# Fitting a minibinder to a response regulator receiver protein

A phenylalanine on one helix of the target, a response regulator receiver protein, marks the site addressed by this 67-residue minibinder. Around it lie methionines, a pair of glutamates and a short stretch of strand. All structures and binding effects described here are computed, and none is measured.

Target sequence: MHDKKILVVEDDAIISELIMWRLKDLGYANCKFVSSGEAAVEEARMMSPDLILMDVTLDGDLDGIDAIKEIKKFMPGVPFVYLSSHMENDIIERALETKPSGYIAKPFEDFELRMGIEIALMK

Starting binder sequence: SRRAQEKLLAEIEAHLDYMQARYDSLAAIYNGSGGEVREDAKRQMDFVAARYNNTAFNEELLLDIMA

Co-folded model of the target and the binder:
Amino acid sequence: MHDKKILVVEDDAIISELIMWRLKDLGYANCKFVSSGEAAVEEARMMSPDLILMDVTLDGDLDGIDAIKEIKKFMPGVPFVYLSSHMENDIIERALETKPSGYIAKPFEDFELRMGIEIALMK
Amino acid sequence: SRRAQEKLLAEIEAHLDYMQARYDSLAAIYNGSGGEVREDAKRQMDFVAARYNNTAFNEELLLDIMA
């Protein structure tokens, strides 16, 4: 169903606009964007998203993995997909320990985004 | 549904095949060229390989759901 609420967390304004545009093109009308881990936690409380797309590397004190850990305290079952331009094994291993519903490299093709969202929402 | 999961799995397999074909085509350029053309082919090969690996990981997540 394209009425699912998707929270997008990305600190690069150009990348976030591209992701939001692609989500709209895929038919997801209920999307919100924030640019920090702290804002992601606050927005998740208010929005109660059906899916979180989380940049692994966020500027500031709370990176994307830490933000997911905080969100899981009040939404333990929320599906989430990491977006990352990092290919380093230690970062990937730390992210995978949080048991994401998907992991997508940036930049990605449209099918890769669709696939990640669909798998995550199958939970 | 199981049918929807199987359809997505088939699409993922086709996408992996597509990326393999892209990688092989870039490898032919890399092996047959030099200079900037060769370096550009290598950068694209690395990028395609990374996307292949992440797509394969997501396939494993789908297979776990289906199990």

At the start, the binder's first helix sets Leu8, Glu11, Ile12 and His15 around target Phe111. Its second helix runs from the target's Pro107 loop along the strand at Tyr103. Each trial makes one replacement in the template, the best binder so far, and is compared with it. The template changes only where stated.

## The acidic patch and the Phe111 helix

Trial 1. What does binder Arg51 to His do?

Prediction: Predicted affinity holds about level. Arg51, on the second helix, forms salt bridges with target Glu109 and Glu112. Histidine gives these up but hydrogen-bonds to Glu112 and the Pro107 backbone and rests against Ala105, which may compensate.

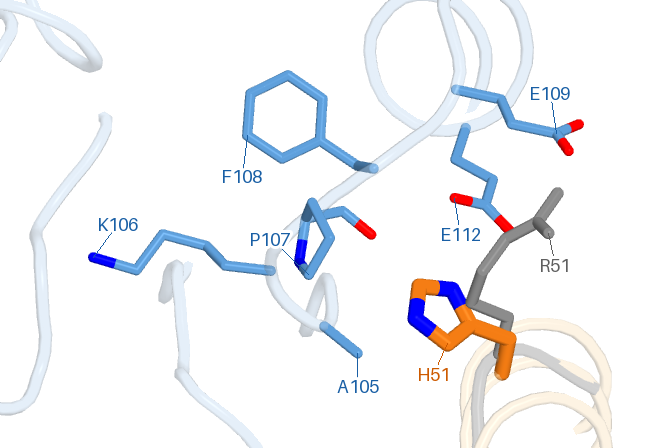
Arg51 to His near target Ala105, Pro107, Glu109 and Glu112, with the old side chain gray, the new one orange and target residues blue. The close-ups each come from a single predicted structure, whose polar contacts are dashed; a bond that most other predictions lack is treated as absent in the text.

Trial 2. How does binder His15 to Ile fare?

Prediction: Predicted affinity falls sharply. His15 lies against target Phe111 and hydrogen-bonds to Glu112. Isoleucine's side chain cannot make that bond, a plausible cause, but this variant has no reliably modelled placement from which to read new contacts.

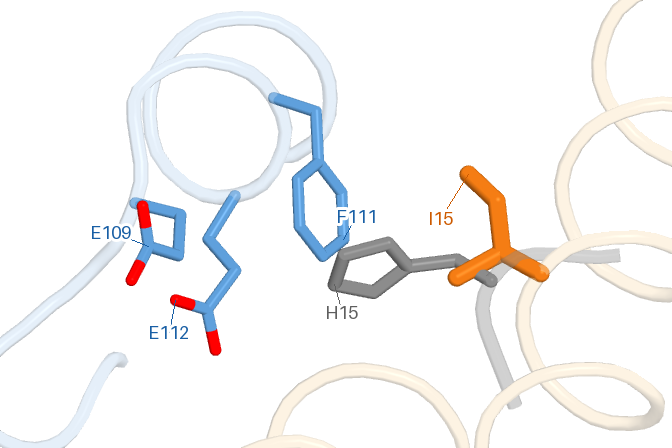
His15 to Ile beside target Glu109, Phe111 and Glu112.

Trial 3. What follows from binder Arg51 to Tyr?

Prediction: The modelled interface deteriorates. Like histidine, tyrosine reaches target Ala105 and bonds to the Pro107 backbone, but it engages neither glutamate. The comparison suggests that a polar link to Glu112 is what matters here.

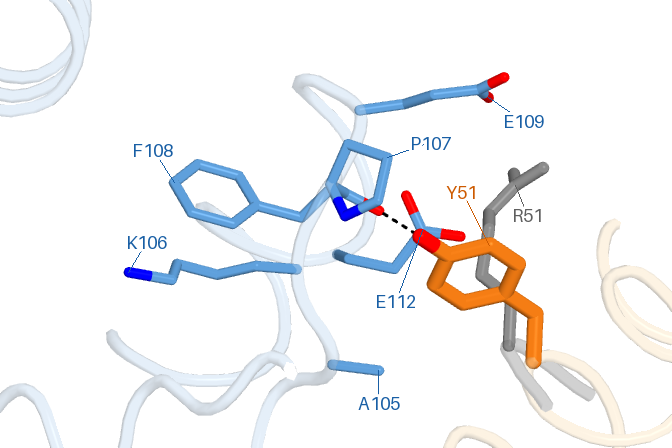
Arg51 to Tyr with target Ala105, Pro107, Glu109 and Glu112.

Trial 4. What is the effect of binder Glu11 to Asp?

Prediction: There is little change in predicted affinity. The shorter acid keeps the salt bridge to target Arg114 and loses contact with Phe111, so this position's share of the ring packing seems dispensable.

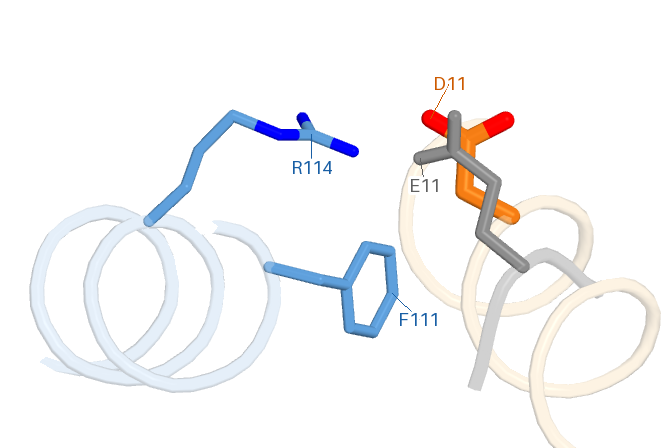
Glu11 to Asp next to target Phe111 and Arg114.

Trial 5. What happens with binder Ile12 to Leu?

Prediction: Predicted affinity falls. Both isomers touch target Phe111 and Met115, but with leucine, binder Asn58 loses its hydrogen bond to the target's Tyr103 backbone and its contact with Met115. Moving a side-chain branch on one helix may disturb how the other sits.

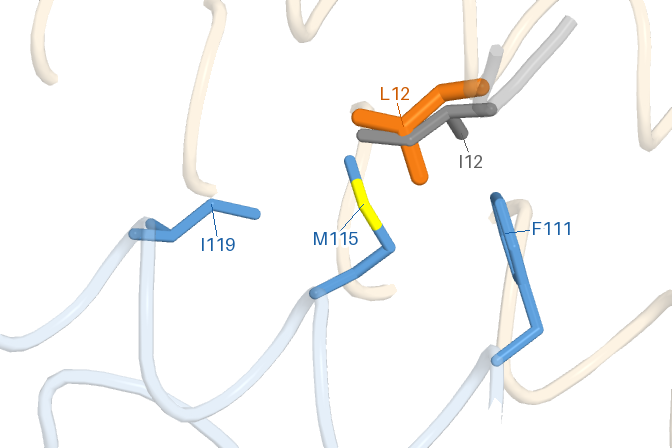
Ile12 to Leu among target Phe111, Met115 and Ile119.

Trial 6. How does the design respond to binder Leu8 to Asn?

Prediction: The modelled interface is about as good as before. Leucine's contacts with target Phe111, Ile119 and Met122 give way to an asparagine contact with Met115, which binder Glu11 also gains and Asn58 loses. Why shedding this hydrophobic packing costs so little is unclear.

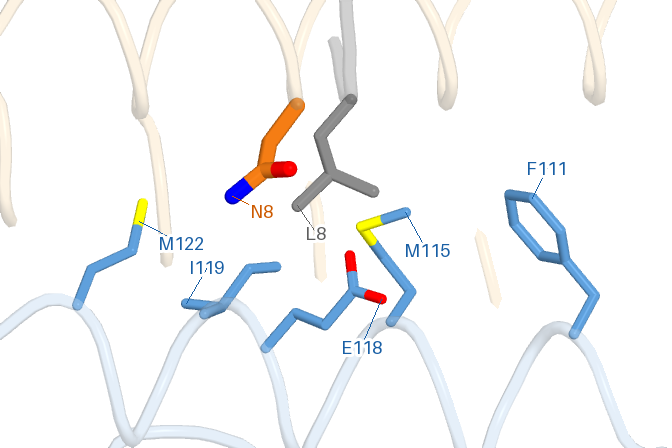
Leu8 to Asn facing target Phe111, Met115, Ile119 and Met122.

## The loops at the rim

Trial 7. What does binder Phe47 to Asp do?

Prediction: Predicted affinity rises. Either side chain at this second-helix position meets target Pro107, while new contacts appear elsewhere: binder His15 with target Glu112, Asn54 with Tyr103, and Phe57 with Gly102. A small polar residue at the rim may let the binder settle more closely. Asp47 joins the template.

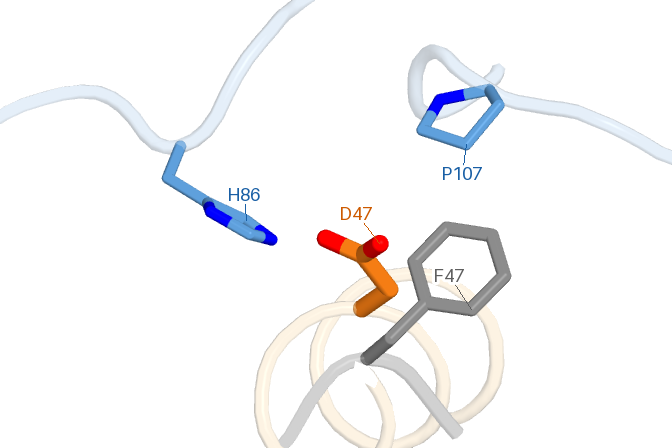
Phe47 to Asp near target His86 and Pro107.

Trial 8. How does binder Arg51 to Gln fare?

Prediction: The modelled interface deteriorates. Glutamine bonds to the target's Pro107 backbone and still touches Glu112, but the salt bridges vanish with no hydrogen bond to either acid in their place. This fits the inferred need for a polar link to Glu112.

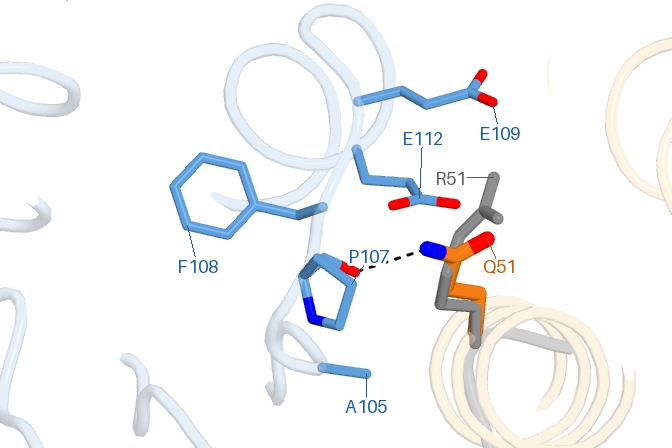
Arg51 to Gln beside target Pro107, Glu109 and Glu112.

Trial 9. What follows from binder Leu61 to Lys?

Prediction: Predicted affinity falls. In this template Leu61, late in the second helix, rests on target Ser101, whereas lysine only grazes Pro100, Ser101 and Ile119. Looser packing may account for the loss in this setting.

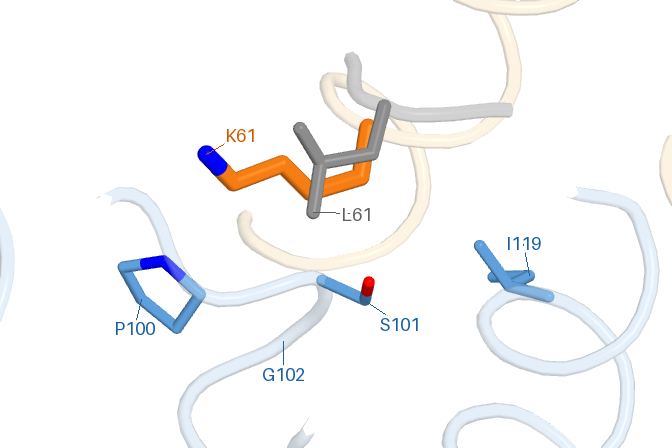
Leu61 to Lys with target Pro100, Ser101, Gly102 and Ile119.

Trial 10. What is the effect of binder Tyr18 to Arg?

Prediction: Predicted affinity stays much the same. The template's Tyr18, on the first helix, leans on target Glu109 and hydrogen-bonds to it. Arginine finds no lasting partner despite its complementary charge, so the tyrosine's contribution appears small.

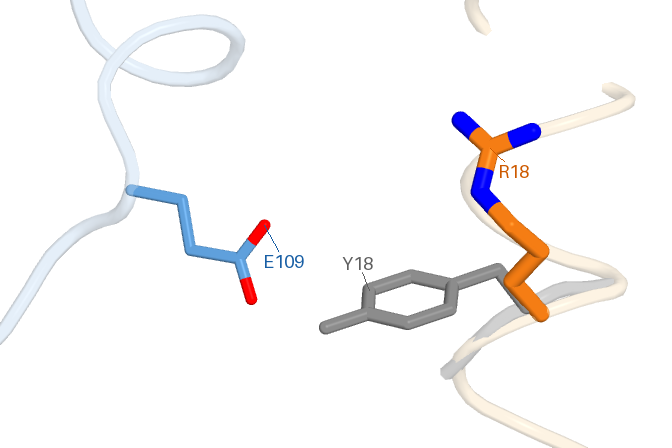
Tyr18 to Arg near target Glu109.

## The surface around Met115

Trial 11. What happens with binder Leu8 to Met?

Prediction: The modelled interface deteriorates. Methionine keeps contact with target Phe111 but trades Ile119 for Met115 and Glu118. Since asparagine also leaves Ile119 and is tolerated in the earlier template, the contacts do not explain this result.

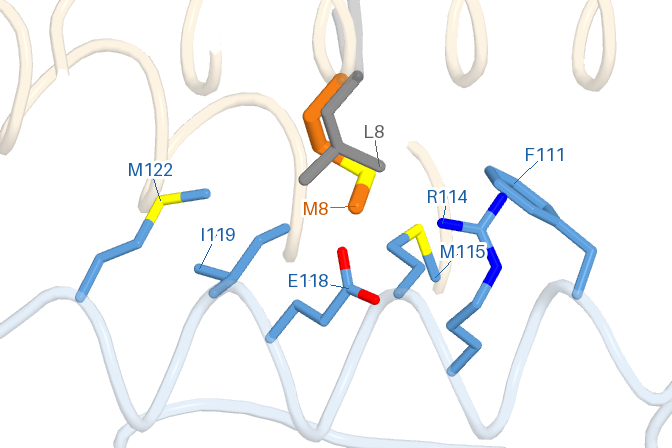
Leu8 to Met among target Phe111, Met115, Glu118 and Ile119.

Trial 12. How does binder Ile12 to Leu fare with Asp47 present?

Prediction: Predicted affinity falls steeply. Ile12 sits against target Phe111 and Met115, while the leucine variant cannot be placed on the target with confidence. Losses in both templates suggest that isoleucine's shape matters beyond its hydrophobicity.

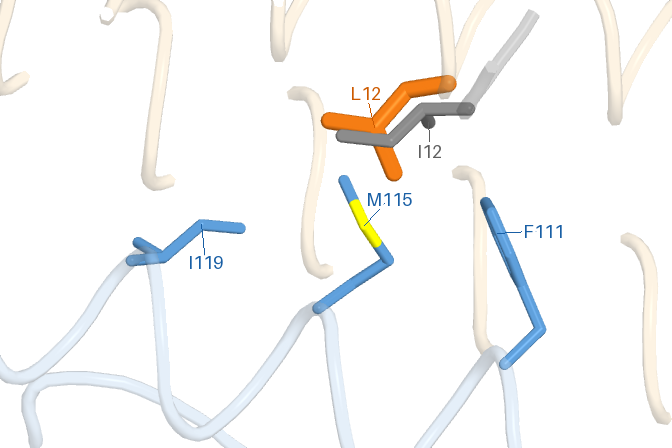
Ile12 to Leu beside target Phe111, Met115 and Ile119.

Trial 13. What does binder His15 to Glu do?

Prediction: The modelled interface deteriorates severely. Glutamate still touches target Phe111, but the hydrogen bond to Glu112 is gone, and binder Tyr18 lets go of target Glu109. Repulsion between the new acid and those glutamates probably adds to the cost.

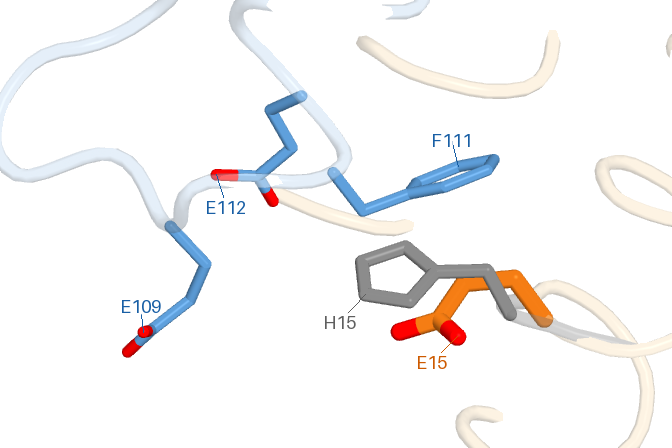
His15 to Glu facing target Glu109, Phe111 and Glu112.

Trial 14. How does the design respond to binder Leu62 to Arg?

Prediction: There is a large fall in predicted affinity. Leu62, on the second helix, covers target Ile119 and Met122, and arginine keeps only Ile119. The binder shifts, gaining hydrogen bonds to the target backbone but pulling its Leu8 and Ile12 off target Phe111 and breaking its His15 bond to Glu112. This hydrophobic patch seems ill suited to a long, charged side chain.

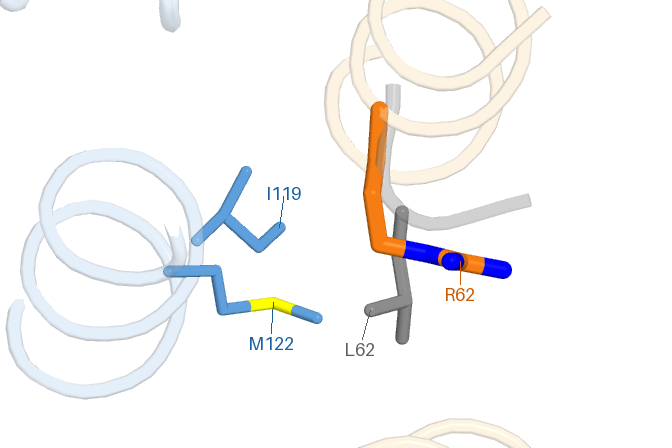
Leu62 to Arg next to target Ile119 and Met122.

Trial 15. What follows from binder Asn58 to Ile?

Prediction: Predicted affinity falls a long way. Asn58 hydrogen-bonds to the target strand at the Tyr103 backbone and touches Met115. Isoleucine meets Met115 and Glu112 but cannot supply that bond, and binder His15 also loses its bond to Glu112. The amide likely helps hold the binder in register.

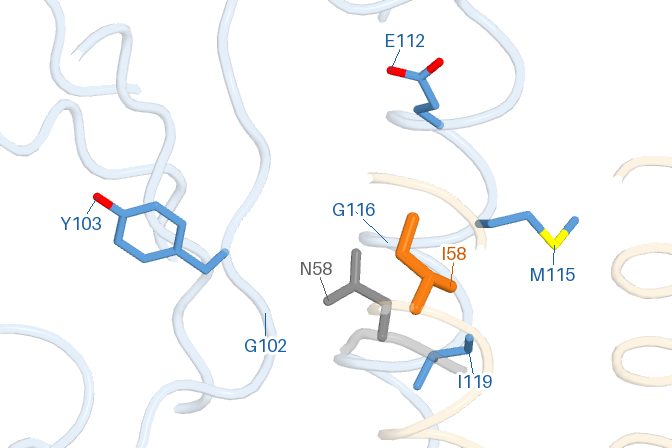
Asn58 to Ile with target Tyr103, Glu112 and Met115.

## The strand and its surroundings

Trial 16. What is the effect of binder Asp46 to Pro?

Prediction: Predicted affinity is essentially unchanged. Asp46 makes a backbone hydrogen bond with target His86, and proline has no persistent target contact. That peripheral bond apparently adds little, and proline's tendency to disrupt helices carries no evident penalty here.

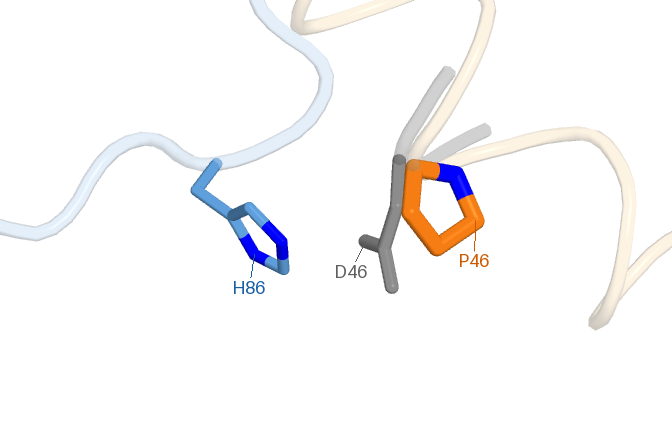
Asp46 to Pro near target His86.

Trial 17. What happens with binder Asn54 to Ala?

Prediction: The modelled interface improves greatly. Asn54, on the second helix, hydrogen-bonds to target Ser84 and touches Tyr103. Alanine gives up the bond and nestles against Tyr103 and Ile104. A methyl group may fit the strand without the cost of burying an amide, and alanine also favors a helix. Ala54 joins Asp47 in the template.

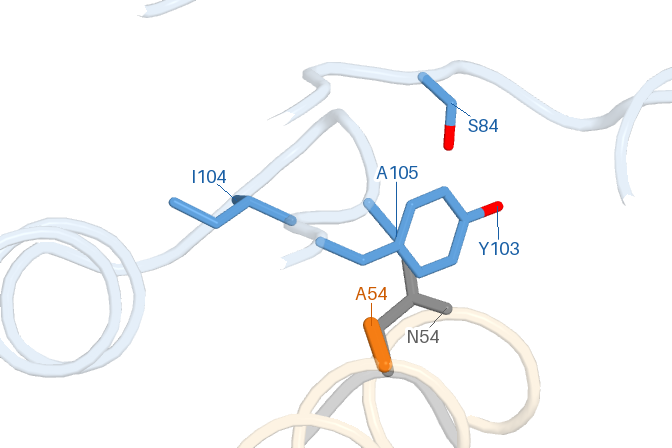
Asn54 to Ala beside target Ser84, Tyr103, Ile104 and Ala105.

Trial 18. What does binder His15 to Gln do?

Prediction: Predicted affinity falls. Glutamine stays on target Phe111 but loses Glu112, and binder Tyr18 and Arg51 lose packing against target Glu109. Hydrogen-bonding ability alone seems insufficient, perhaps because histidine's ring holds its donor in the needed position.

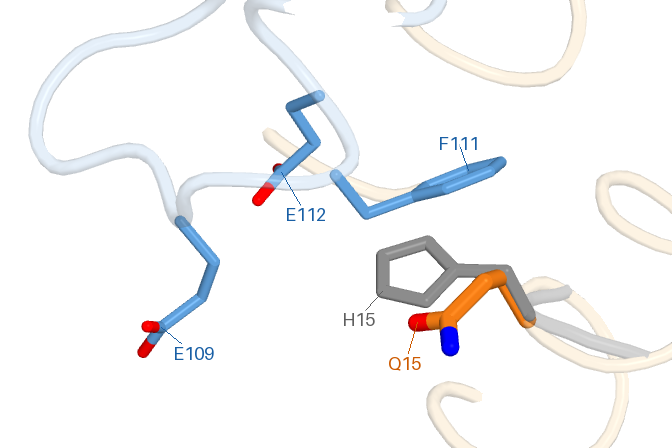
His15 to Gln with target Glu109, Phe111 and Glu112.

Trial 19. How does binder Leu61 to Lys fare with Ala54 present?

Prediction: Predicted affinity hardly moves, and Leu61 stays. Lysine again exchanges packing against target Ser101 for glancing contact with Pro100, Ser101 and Ile119. These contacts do not explain the difference from trial 9, though a better fit at Ala54 might make the rim more forgiving.

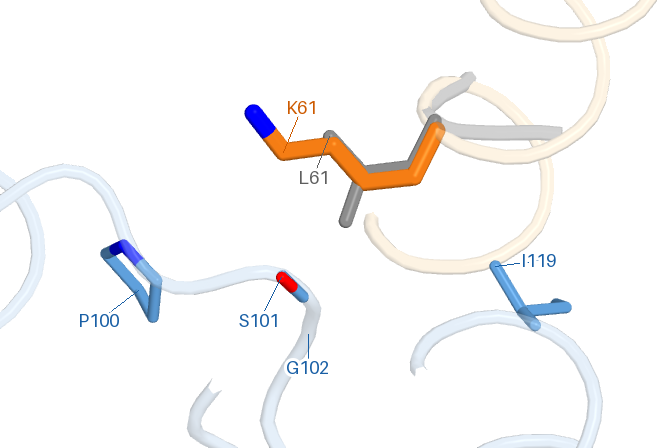
Leu61 to Lys near target Pro100, Ser101, Gly102 and Ile119.

## The whole interface

The best design carries Phe47 to Asp and Asn54 to Ala. Its predicted affinity is far above that of the start, and its interface is modelled with confidence.

Final binder sequence: SRRAQEKLLAEIEAHLDYMQARYDSLAAIYNGSGGEVREDAKRQMDDVAARYNATAFNEELLLDIMA

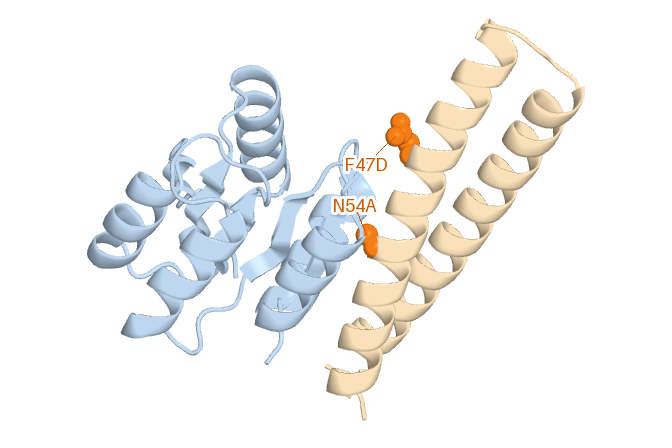
The final complex, with the target pale blue, the binder pale orange and the side chains that differ from the start as orange spheres.

What does this target want from a binder?

On the target's hydrophobic helix face, the predictions favor binder Ile12 against Phe111 and Met115, and binder Leu62 against Ile119 and Met122. They also favor well-placed polar links: binder His15 touching Phe111 while bonding to Glu112, Asn58 bonding to the Tyr103 backbone, and arginine or histidine at position 51 engaging Glu112. Smaller side chains are preferred at binder position 54, where alanine meets the strand, and at 47, where aspartate does better than phenylalanine beside Pro107.

Binder positions 11, 18 and 46 tolerate the replacements tried, while tolerance at 8 and 61 depends on the residue or the template. The predictions argue against leucine at 12, methionine at 8, tyrosine or glutamine at 51, and arginine at 62. They also favor leaving His15 and Asn58 intact, and especially avoiding an acid at 15 or a hydrophobic side chain such as isoleucine in place of either hydrogen bond.